# Shaping a minibinder against a bacterial DUF4410 protein

The target is a bacterial protein containing a DUF4410 domain, and the sequence used here may represent just one domain of it. The binder is a helical miniprotein of 83 residues.

Target sequence: MRALSPWGVAVLIFALFTGCGYSPVRPYIGRDFSLDILRNSTDEPLLYRAMEDSLAEVTGLRRTDAPVKVSIVITEFSERAQTVSAGGDPVREKLTLGFSWKVVGKDGKLLFKGAKRVTRSYPWSADIHTLDWSRRAAVKLLSNDAARALSDGLEDRP

Starting binder: MSRREALERLREALIKVFKELVARAREALERAGGSLQDLQELVNEFYRKFRRAMREERSPEEYRRELEEALERRLEEVRRRAQ

In silico complex, binder last:
Amino acid sequence: MRALSPWGVAVLIFALFTGCGYSPVRPYIGRDFSLDILRNSTDEPLLYRAMEDSLAEVTGLRRTDAPVKVSIVITEFSERAQTVSAGGDPVREKLTLGFSWKVVGKDGKLLFKGAKRVTRSYPWSADIHTLDWSRRAAVKLLSNDAARALSDGLEDRP
Amino acid sequence: MSRREALERLREALIKVFKELVARAREALERAGGSLQDLQELVNEFYRKFRRAMREERSPEEYRRELEEALERRLEEVRRRAQ
Repeated sequence: MRALSPWGVAVLIFALFTGCGYSPVRPYIGRDFSLDILRNSTDEPLLYRAMEDSLAEVTGLRRTDAPVKVSIVITEFSERAQTVSAGGDPVREKLTLGFSWKVVGKDGKLLFKGAKRVTRSYPWSADIHTLDWSRRAAVKLLSNDAARALSDGLEDRP
Repeated sequence: MSRREALERLREALIKVFKELVARAREALERAGGSLQDLQELVNEFYRKFRRAMREERSPEEYRRELEEALERRLEEVRRRAQ
């Protein structure tokens, strides 16, 4: 009797009915979509390769023969010190990556488009070796976030 | 000397300049009343210029001059805020 609460039973029943509905796996949009154009319009040269790799690794979006094409433009990359209250530490750097996409059907017509922005912070360091490593790692993680955000945007289409 | 060895030596020289100028920037900003944010932004500028210098194979002397100019611009901004 006292081992089972109505609350615990309710949670288990809810999980059975929802399954993984709120946490859909988005690793393989590449079966439905092919990457067409990926363009980096920013001053950060790391982004083209990082984004291309993340799209493939995280979502399965690659340059294939799939008839529906996705084209992506990286439109914004910014880096700024994260605002710190007067108590002042630890110092962090905030990265922002903005991108847009267009989806074109097999007949060549635009089906829909969208845009999203993702952000990530990392611990900042004045040591060049630590800064270089931490920043590269943060850019990779940010590109993964962007790939996931794209997959979400494709699922939310009309 | 191979091209790869030349680039490695350039990298080492640019890193030395970077570290020297960061140390100078810490001291100069502290004296001028600059904030940690001023230092962070300046060091980030030094780092962007480091990456560009590697890409364009700029000399350590040119890199040093660019960093010194950036430091002086930041100090002028800090002093203006103090007026």

The site on the target spans strand residues such as Ala81 and Glu93, loop residues such as Val91 and Trp124, and a helix bearing Ile128, Leu131, Asp132 and Arg135. The starting binder lays its second helix across this surface, while its first helix reaches Ile128.

All structures and outcomes here are computer predictions, and none has been measured. Each candidate is made from the working design, meaning the best so far, and is compared with it. Swaps always refer to binder residues.

## 1. Candidate p.Asn44Thr

Versus the working design, p.Asn44Thr is predicted to bind far worse. Asn44, in the binder's second helix, hydrogen-bonds to the target's Glu93 and Trp124 and rests against the tryptophan. Threonine holds on to Glu93 but loses Trp124, and new contacts from binder Arg51 to target Glu79 and Arg135 do not compensate. Losing the tryptophan probably matters, and a β-branched residue is also less comfortable in a helix. Asn44 stays.

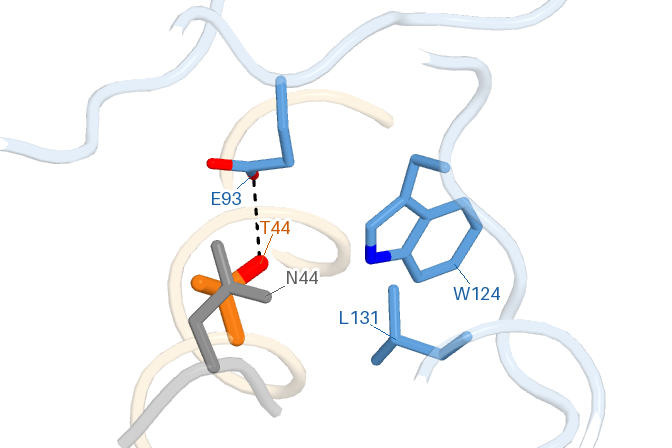
The p.Asn44Thr swap beside target Glu93, Trp124 and Leu131, with the old side chain gray, the new one orange and target residues blue. These views use one predicted model apiece and draw its polar contacts as dashes; some don't hold up in repeat predictions, and the text doesn't count them.

## 2. Candidate p.Phe18Met with p.Lys19Asp

The binder bearing p.Phe18Met and p.Lys19Asp is expected to stick to the target far less well than the working design. In the first helix, Phe18 leans on target Ile128, while Lys19 only grazes Ile128 and His129. The variant cannot be placed reliably on the target, so there are no new contacts to inspect. Trading a rigid ring for a flexible chain could loosen the packing, but the charge reversal may contribute too. Neither swap is kept.

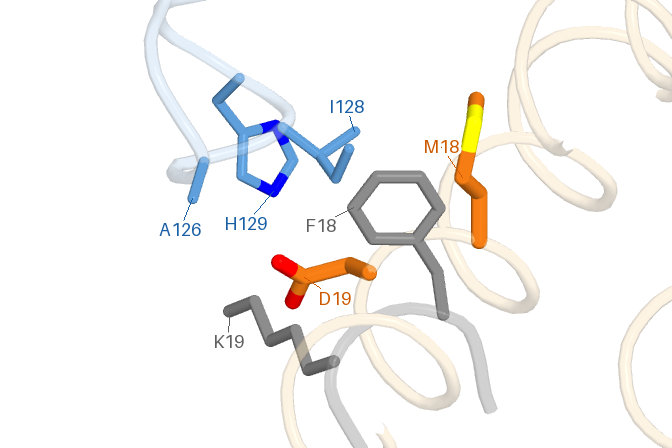
The p.Phe18Met and p.Lys19Asp swaps with target Ala126, Ile128 and His129.

## 3. Candidate p.Gln40Ile with p.Asn44Lys

Carrying p.Gln40Ile and p.Asn44Lys, the design is predicted to be a much weaker binder. Gln40, a helical turn before Asn44, lies against target Ala81, Val91 and Trp124, and hydrogen-bonds to Glu93 and the Arg92 backbone. No dependable binding arrangement emerges for the variant. Isoleucine's side chain cannot make those hydrogen bonds, and lysine brings a long, charged chain to the spot beside Trp124. Either could be responsible, and both are discarded.

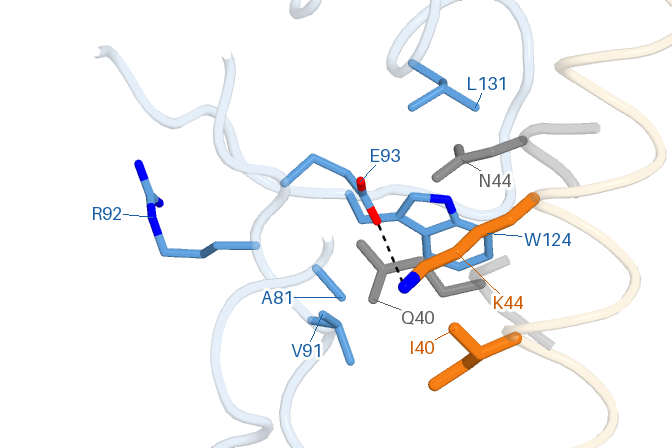
The p.Gln40Ile and p.Asn44Lys swaps among target Ala81, Val91, Arg92, Glu93 and Trp124.

## 4. Candidate p.Tyr47Thr with p.Arg55Met

The predicted outcome of p.Tyr47Thr with p.Arg55Met is a large loss of binding. Binder Tyr47 covers Ile128, Leu131, Asp132 and Arg135 on the target helix and hydrogen-bonds to Asp132. Arg55, farther along the binder's second helix, just brushes target Pro45. How the variant would sit is uncertain. Removing the broad ring looks the likelier cause, though the paired swaps leave that unproven. The working design is unchanged.

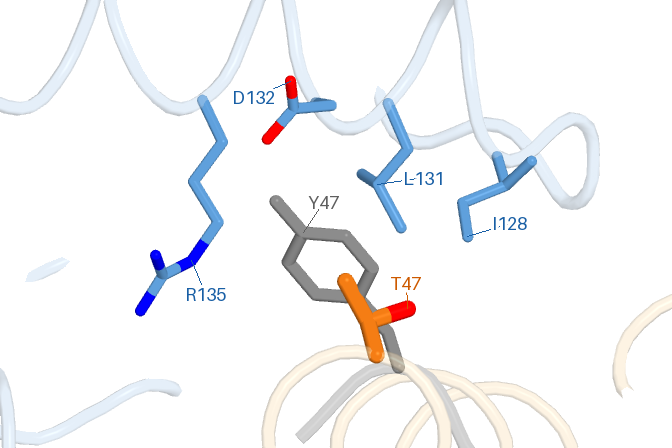
The p.Tyr47Thr swap facing target Ile128, Leu131, Asp132 and Arg135.

## 5. Candidate p.Arg51Gln

In the model, p.Arg51Gln stabilizes the complex with the target. Arg51, in the second helix, forms a salt bridge with target Glu44 and contacts Leu46, but it also sits near the positively charged Arg135. Neutral glutamine makes only glancing contact with these residues. Meanwhile, binder Arg48 gains a salt bridge to target Glu79, and Tyr47 slips off Ile128. In this arrangement, relief from charge repulsion and the new pairing plausibly outweigh what is lost. Gln51 enters the working design.

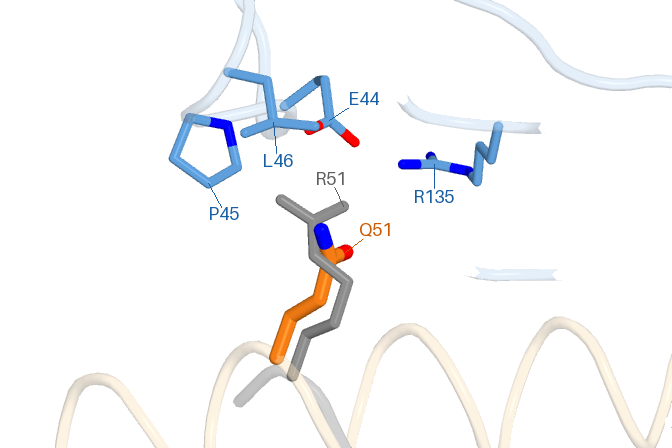
The p.Arg51Gln swap near target Glu44, Pro45, Leu46 and Arg135.

## 6. Candidate p.Asn44Pro with p.Gln51Glu

Compared with the working design, p.Asn44Pro with p.Gln51Glu is computed to bind far worse. The variant has no trustworthy placement on the target. Proline cannot reproduce the hydrogen bonds from Asn44 to target Glu93 and Trp124, and it lacks the backbone NH needed in mid-helix. Glutamate at the lightly engaged position 51 adds negative charge near both target Arg135 and Glu44. Proline is the stronger suspect, but its effect is not isolated. Both swaps are dropped.

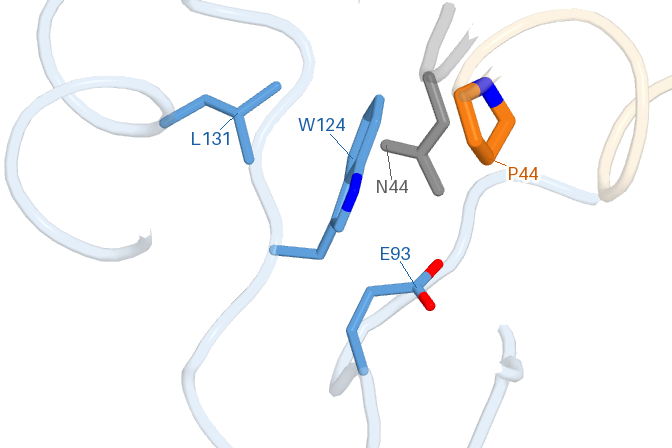
The p.Asn44Pro swap beside target Glu93, Trp124 and Leu131.

## 7. Candidate p.Glu41Leu with p.Asn44Phe

The binder bearing p.Glu41Leu and p.Asn44Phe is predicted to hold the target better than the working design. Glu41, in the second helix, has no consistent partner, whereas leucine reaches target Thr83 and Val91. Phe44 gives up asparagine's hydrogen bonds and nestles among target Val91, Arg92, Glu93, Tyr122 and Trp124.

The binder also shifts. Its Gln40 leaves target Ala81, Arg92 and Glu93, now meeting Pro90 and hydrogen-bonding to the Val91 backbone, and its Tyr47 regains Ile128. Burying more nonpolar surface probably drives the gain, although the credit belongs to the pair. Both swaps are carried forward.

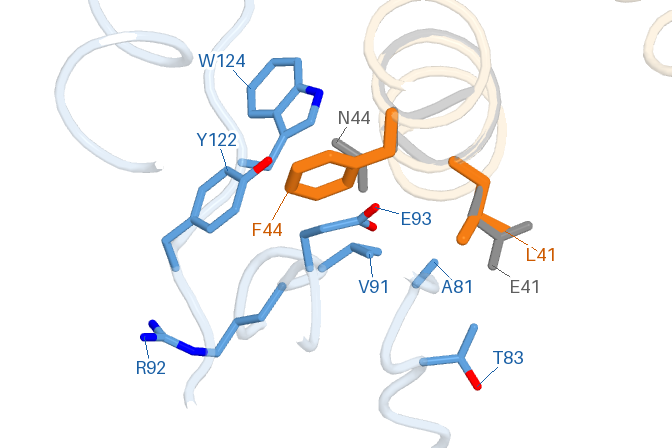
The p.Glu41Leu and p.Asn44Phe swaps with target Thr83, Val91, Glu93, Tyr122 and Trp124, the old binder laid onto the new pose.

## 8. Candidate p.Arg48Tyr

With p.Arg48Tyr, the design is expected to be a far weaker binder. Arg48 now extends from the second helix along target Glu79 and Glu93, forming a salt bridge with the latter. Tyrosine finds no lasting contact. Binder Gln40, Gln51 and Arg55 also lose interactions with target Pro90, Asp132 and Asp43, respectively. This acidic patch appears to want a long, positive side chain, so Arg48 remains.

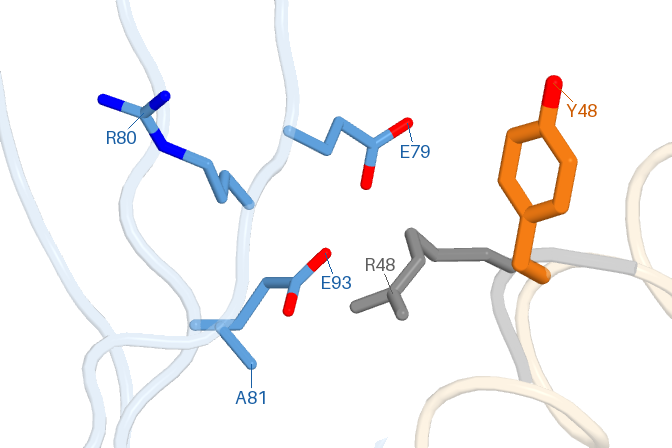
The p.Arg48Tyr swap near target Glu79, Arg80, Ala81 and Glu93.

## 9. Candidate p.Phe18Trp

The modelled outcome of p.Phe18Trp is no real change in binding. Tryptophan preserves the first helix's contact with target Ile128 and extends to Ala126, while binder Phe44 picks up Leu131. The position seems to accept either aromatic ring, but the contacts do not explain why the added packing brings no benefit. The working design keeps Phe18.

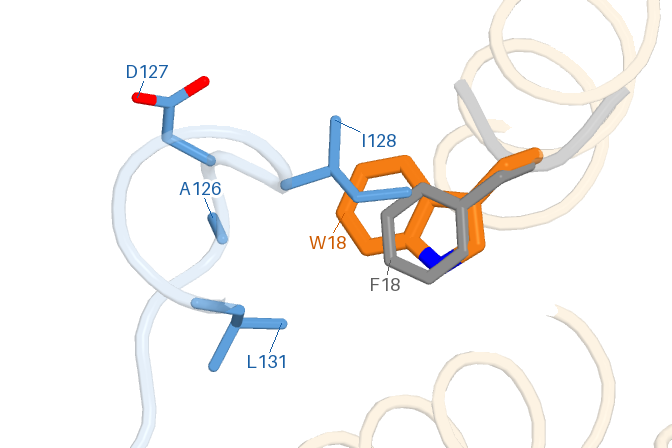
The p.Phe18Trp swap beside target Ala126, Asp127, Ile128 and Leu131.

## 10. Candidate p.Gln40Asn

The swap p.Gln40Asn is predicted to destabilize the complex severely. Binder Gln40 touches target Pro90, Val91 and Trp124 and hydrogen-bonds to the Val91 backbone. Asparagine, one methylene shorter, still contacts Val91 and Trp124 but loses Pro90 and does its hydrogen bonding with Trp124 instead. Binder Gln51 also loses its bond to target Arg135. Reach seems to matter here, since the same amide on a shorter stalk finds different partners. Gln40 is retained.

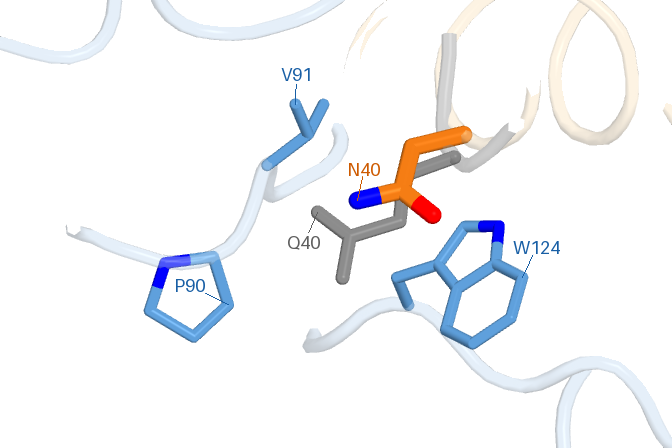
The p.Gln40Asn swap with target Pro90, Val91 and Trp124.

## 11. Candidate p.Gln51Arg

Versus the working design, p.Gln51Arg is predicted to bind about equally well. In the current arrangement, Gln51 hydrogen-bonds to target Asp132 and Arg135. Arginine exchanges these bonds for a salt bridge to Glu79 and again lies close to Arg135, while binder Arg55 no longer crowds that positive charge. Binder Gln37 also gains contact with target Val91.

These effects may roughly cancel. Glutamine's advantage in candidate 5 thus appears to depend on the rest of the interface, which has since shifted. Gln51 stays.

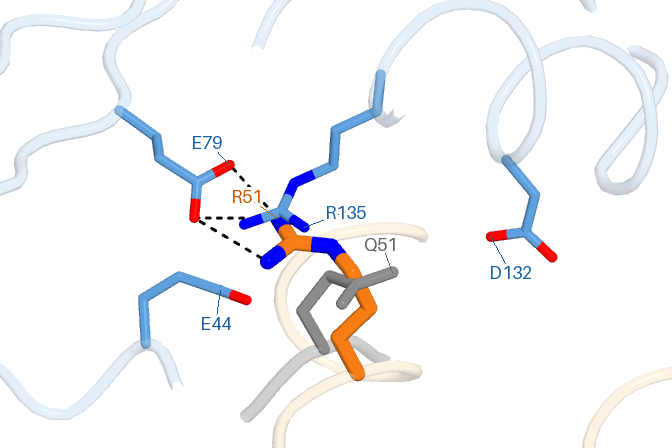
The p.Gln51Arg swap among target Glu44, Glu79, Asp132 and Arg135.

## 12. Candidate p.Arg11Asn with p.Phe18Gly

The binder bearing p.Arg11Asn and p.Phe18Gly is modelled as sticking far less well than the working design. Both positions lie in the first helix. Asn11 loses arginine's salt bridge to target Asp132, and Gly18 scarcely reaches Ile128. Despite some new contacts elsewhere, binder Gln51 also loses its hydrogen bonds and Arg48 its packing against target Glu79. Each swap removes a hold on the target helix, and glycine may weaken the binder's own helix, so blame cannot be assigned to just one. Neither is adopted.

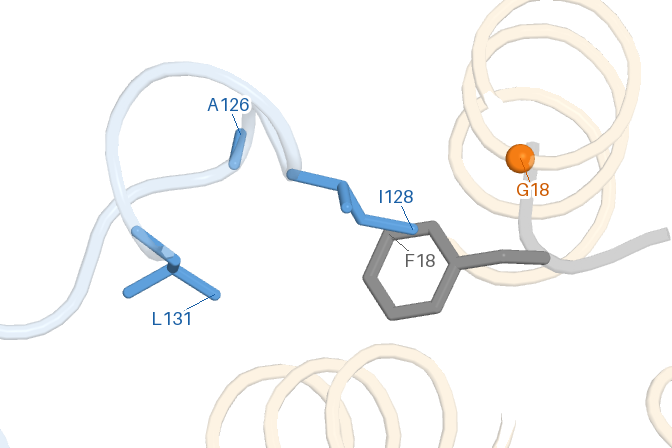
The p.Phe18Gly swap facing target Ala126, Ile128 and Leu131.

## 13. Candidate p.Leu41Ala

Carrying p.Leu41Ala, the design is expected to be a weaker binder. Leu41 rests on target Thr83 and Val91, whereas alanine only skims Ala81 and Val91. Binder Gln37 and Phe44 gain contacts, but Gln51 loses its bond to target Arg135. This single swap suggests that nonpolar bulk at position 41 contributes in its own right. Leu41 is kept.

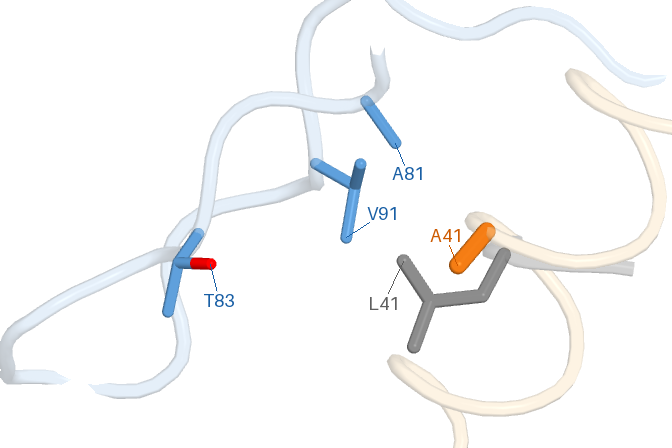
The p.Leu41Ala swap beside target Ala81, Thr83 and Val91.

## 14. Candidate p.Leu41Phe with p.Tyr47Phe

The computed outcome of p.Leu41Phe with p.Tyr47Phe is a gain in binding. Phe41 keeps target Thr83 and Val91 and spreads onto Ala81 and Gln82. Phe47 covers the same stretch of target helix as tyrosine but no longer hydrogen-bonds to Asp132, and neither does Gln51. Binder Phe44 adds target Ala81 and Leu131, and Gln37 meets Val91.

Broader packing plausibly outweighs the lost bonds. The tyrosine hydroxyl is dispensable in this combination, though its removal may not itself help. Both swaps join the working design.

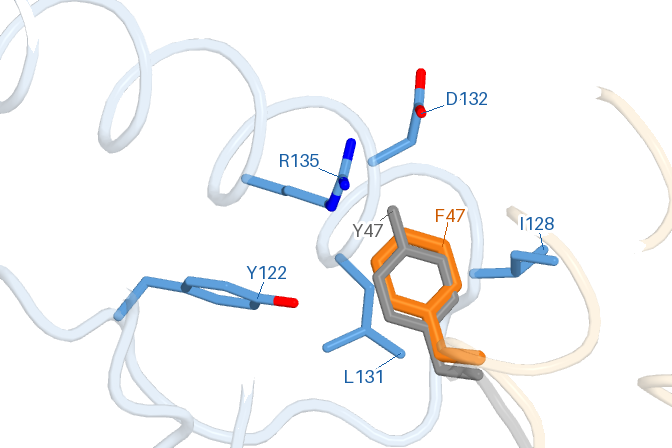
The p.Tyr47Phe swap with target Tyr122, Ile128, Leu131, Asp132 and Arg135.

## 15. Candidate p.Phe44Gly with p.Phe47Met

Together, p.Phe44Gly and p.Phe47Met are predicted to destabilize the complex greatly. Binder Phe44 spans the target from Ala81 and Val91 across to Trp124 and Leu131, and Phe47 continues that coverage along the target helix. The variant yields no credible bound structure. Glycine would leave a central gap, and methionine lacks a flat ring, but their separate effects are unknown. Both phenylalanines stay.

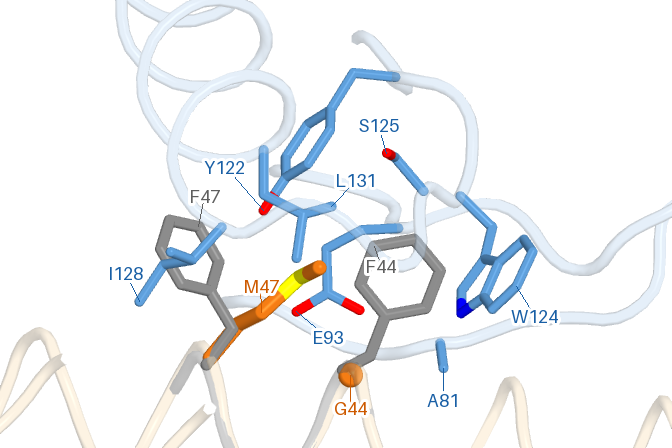
The p.Phe44Gly and p.Phe47Met swaps near target Glu93, Tyr122, Trp124, Ile128 and Leu131, with the variant laid onto the earlier design's pose.

## The resulting design

Candidate 14 is the best overall, differing from the start by p.Glu41Phe, p.Asn44Phe, p.Tyr47Phe and p.Arg51Gln. It is predicted to bind far better than the starting binder, and its interface is modelled with confidence.

Final binder: MSRREALERLREALIKVFKELVARAREALERAGGSLQDLQFLVFEFFRKFQRAMREERSPEEYRRELEEALERRLEEVRRRAQ

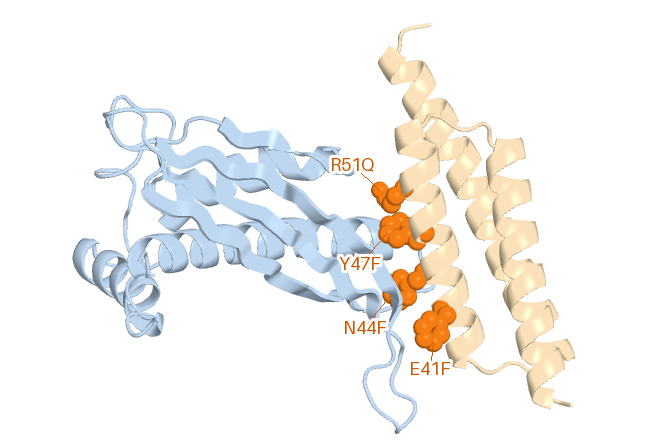
The whole final complex, with the target pale blue, the binder pale orange and side chains that differ from the start as orange spheres.

## What this target wants

The predictions favor an aromatic stripe along the binder's second helix: Phe41 over the target's Ala81 to Thr83 and Val91, Phe44 beside Tyr122 and Trp124, and phenylalanine or tyrosine at 47 against the target helix. Binder Ile15, Phe18 and Phe50 gather around target Ile128, with tryptophan an equal option at 18.

Around this core, the predictions favor polar side chains with enough reach. Binder Gln40 bonds to the target's Val91 backbone, and Arg48 pairs with Glu93. Arg11 meets target Asp132 and Arg55 meets Asp43 and Glu44, though neither binder arginine is tested alone. Position 51 takes glutamine, or arginine in the shifted arrangement.

The modelled results argue against shortening positions 40 or 41, putting threonine at 44, or replacing the charge at 48 with a ring. Paired swaps also suggest avoiding glycine or proline in the contacting helices, and keeping the rings at 18, 44 and 47.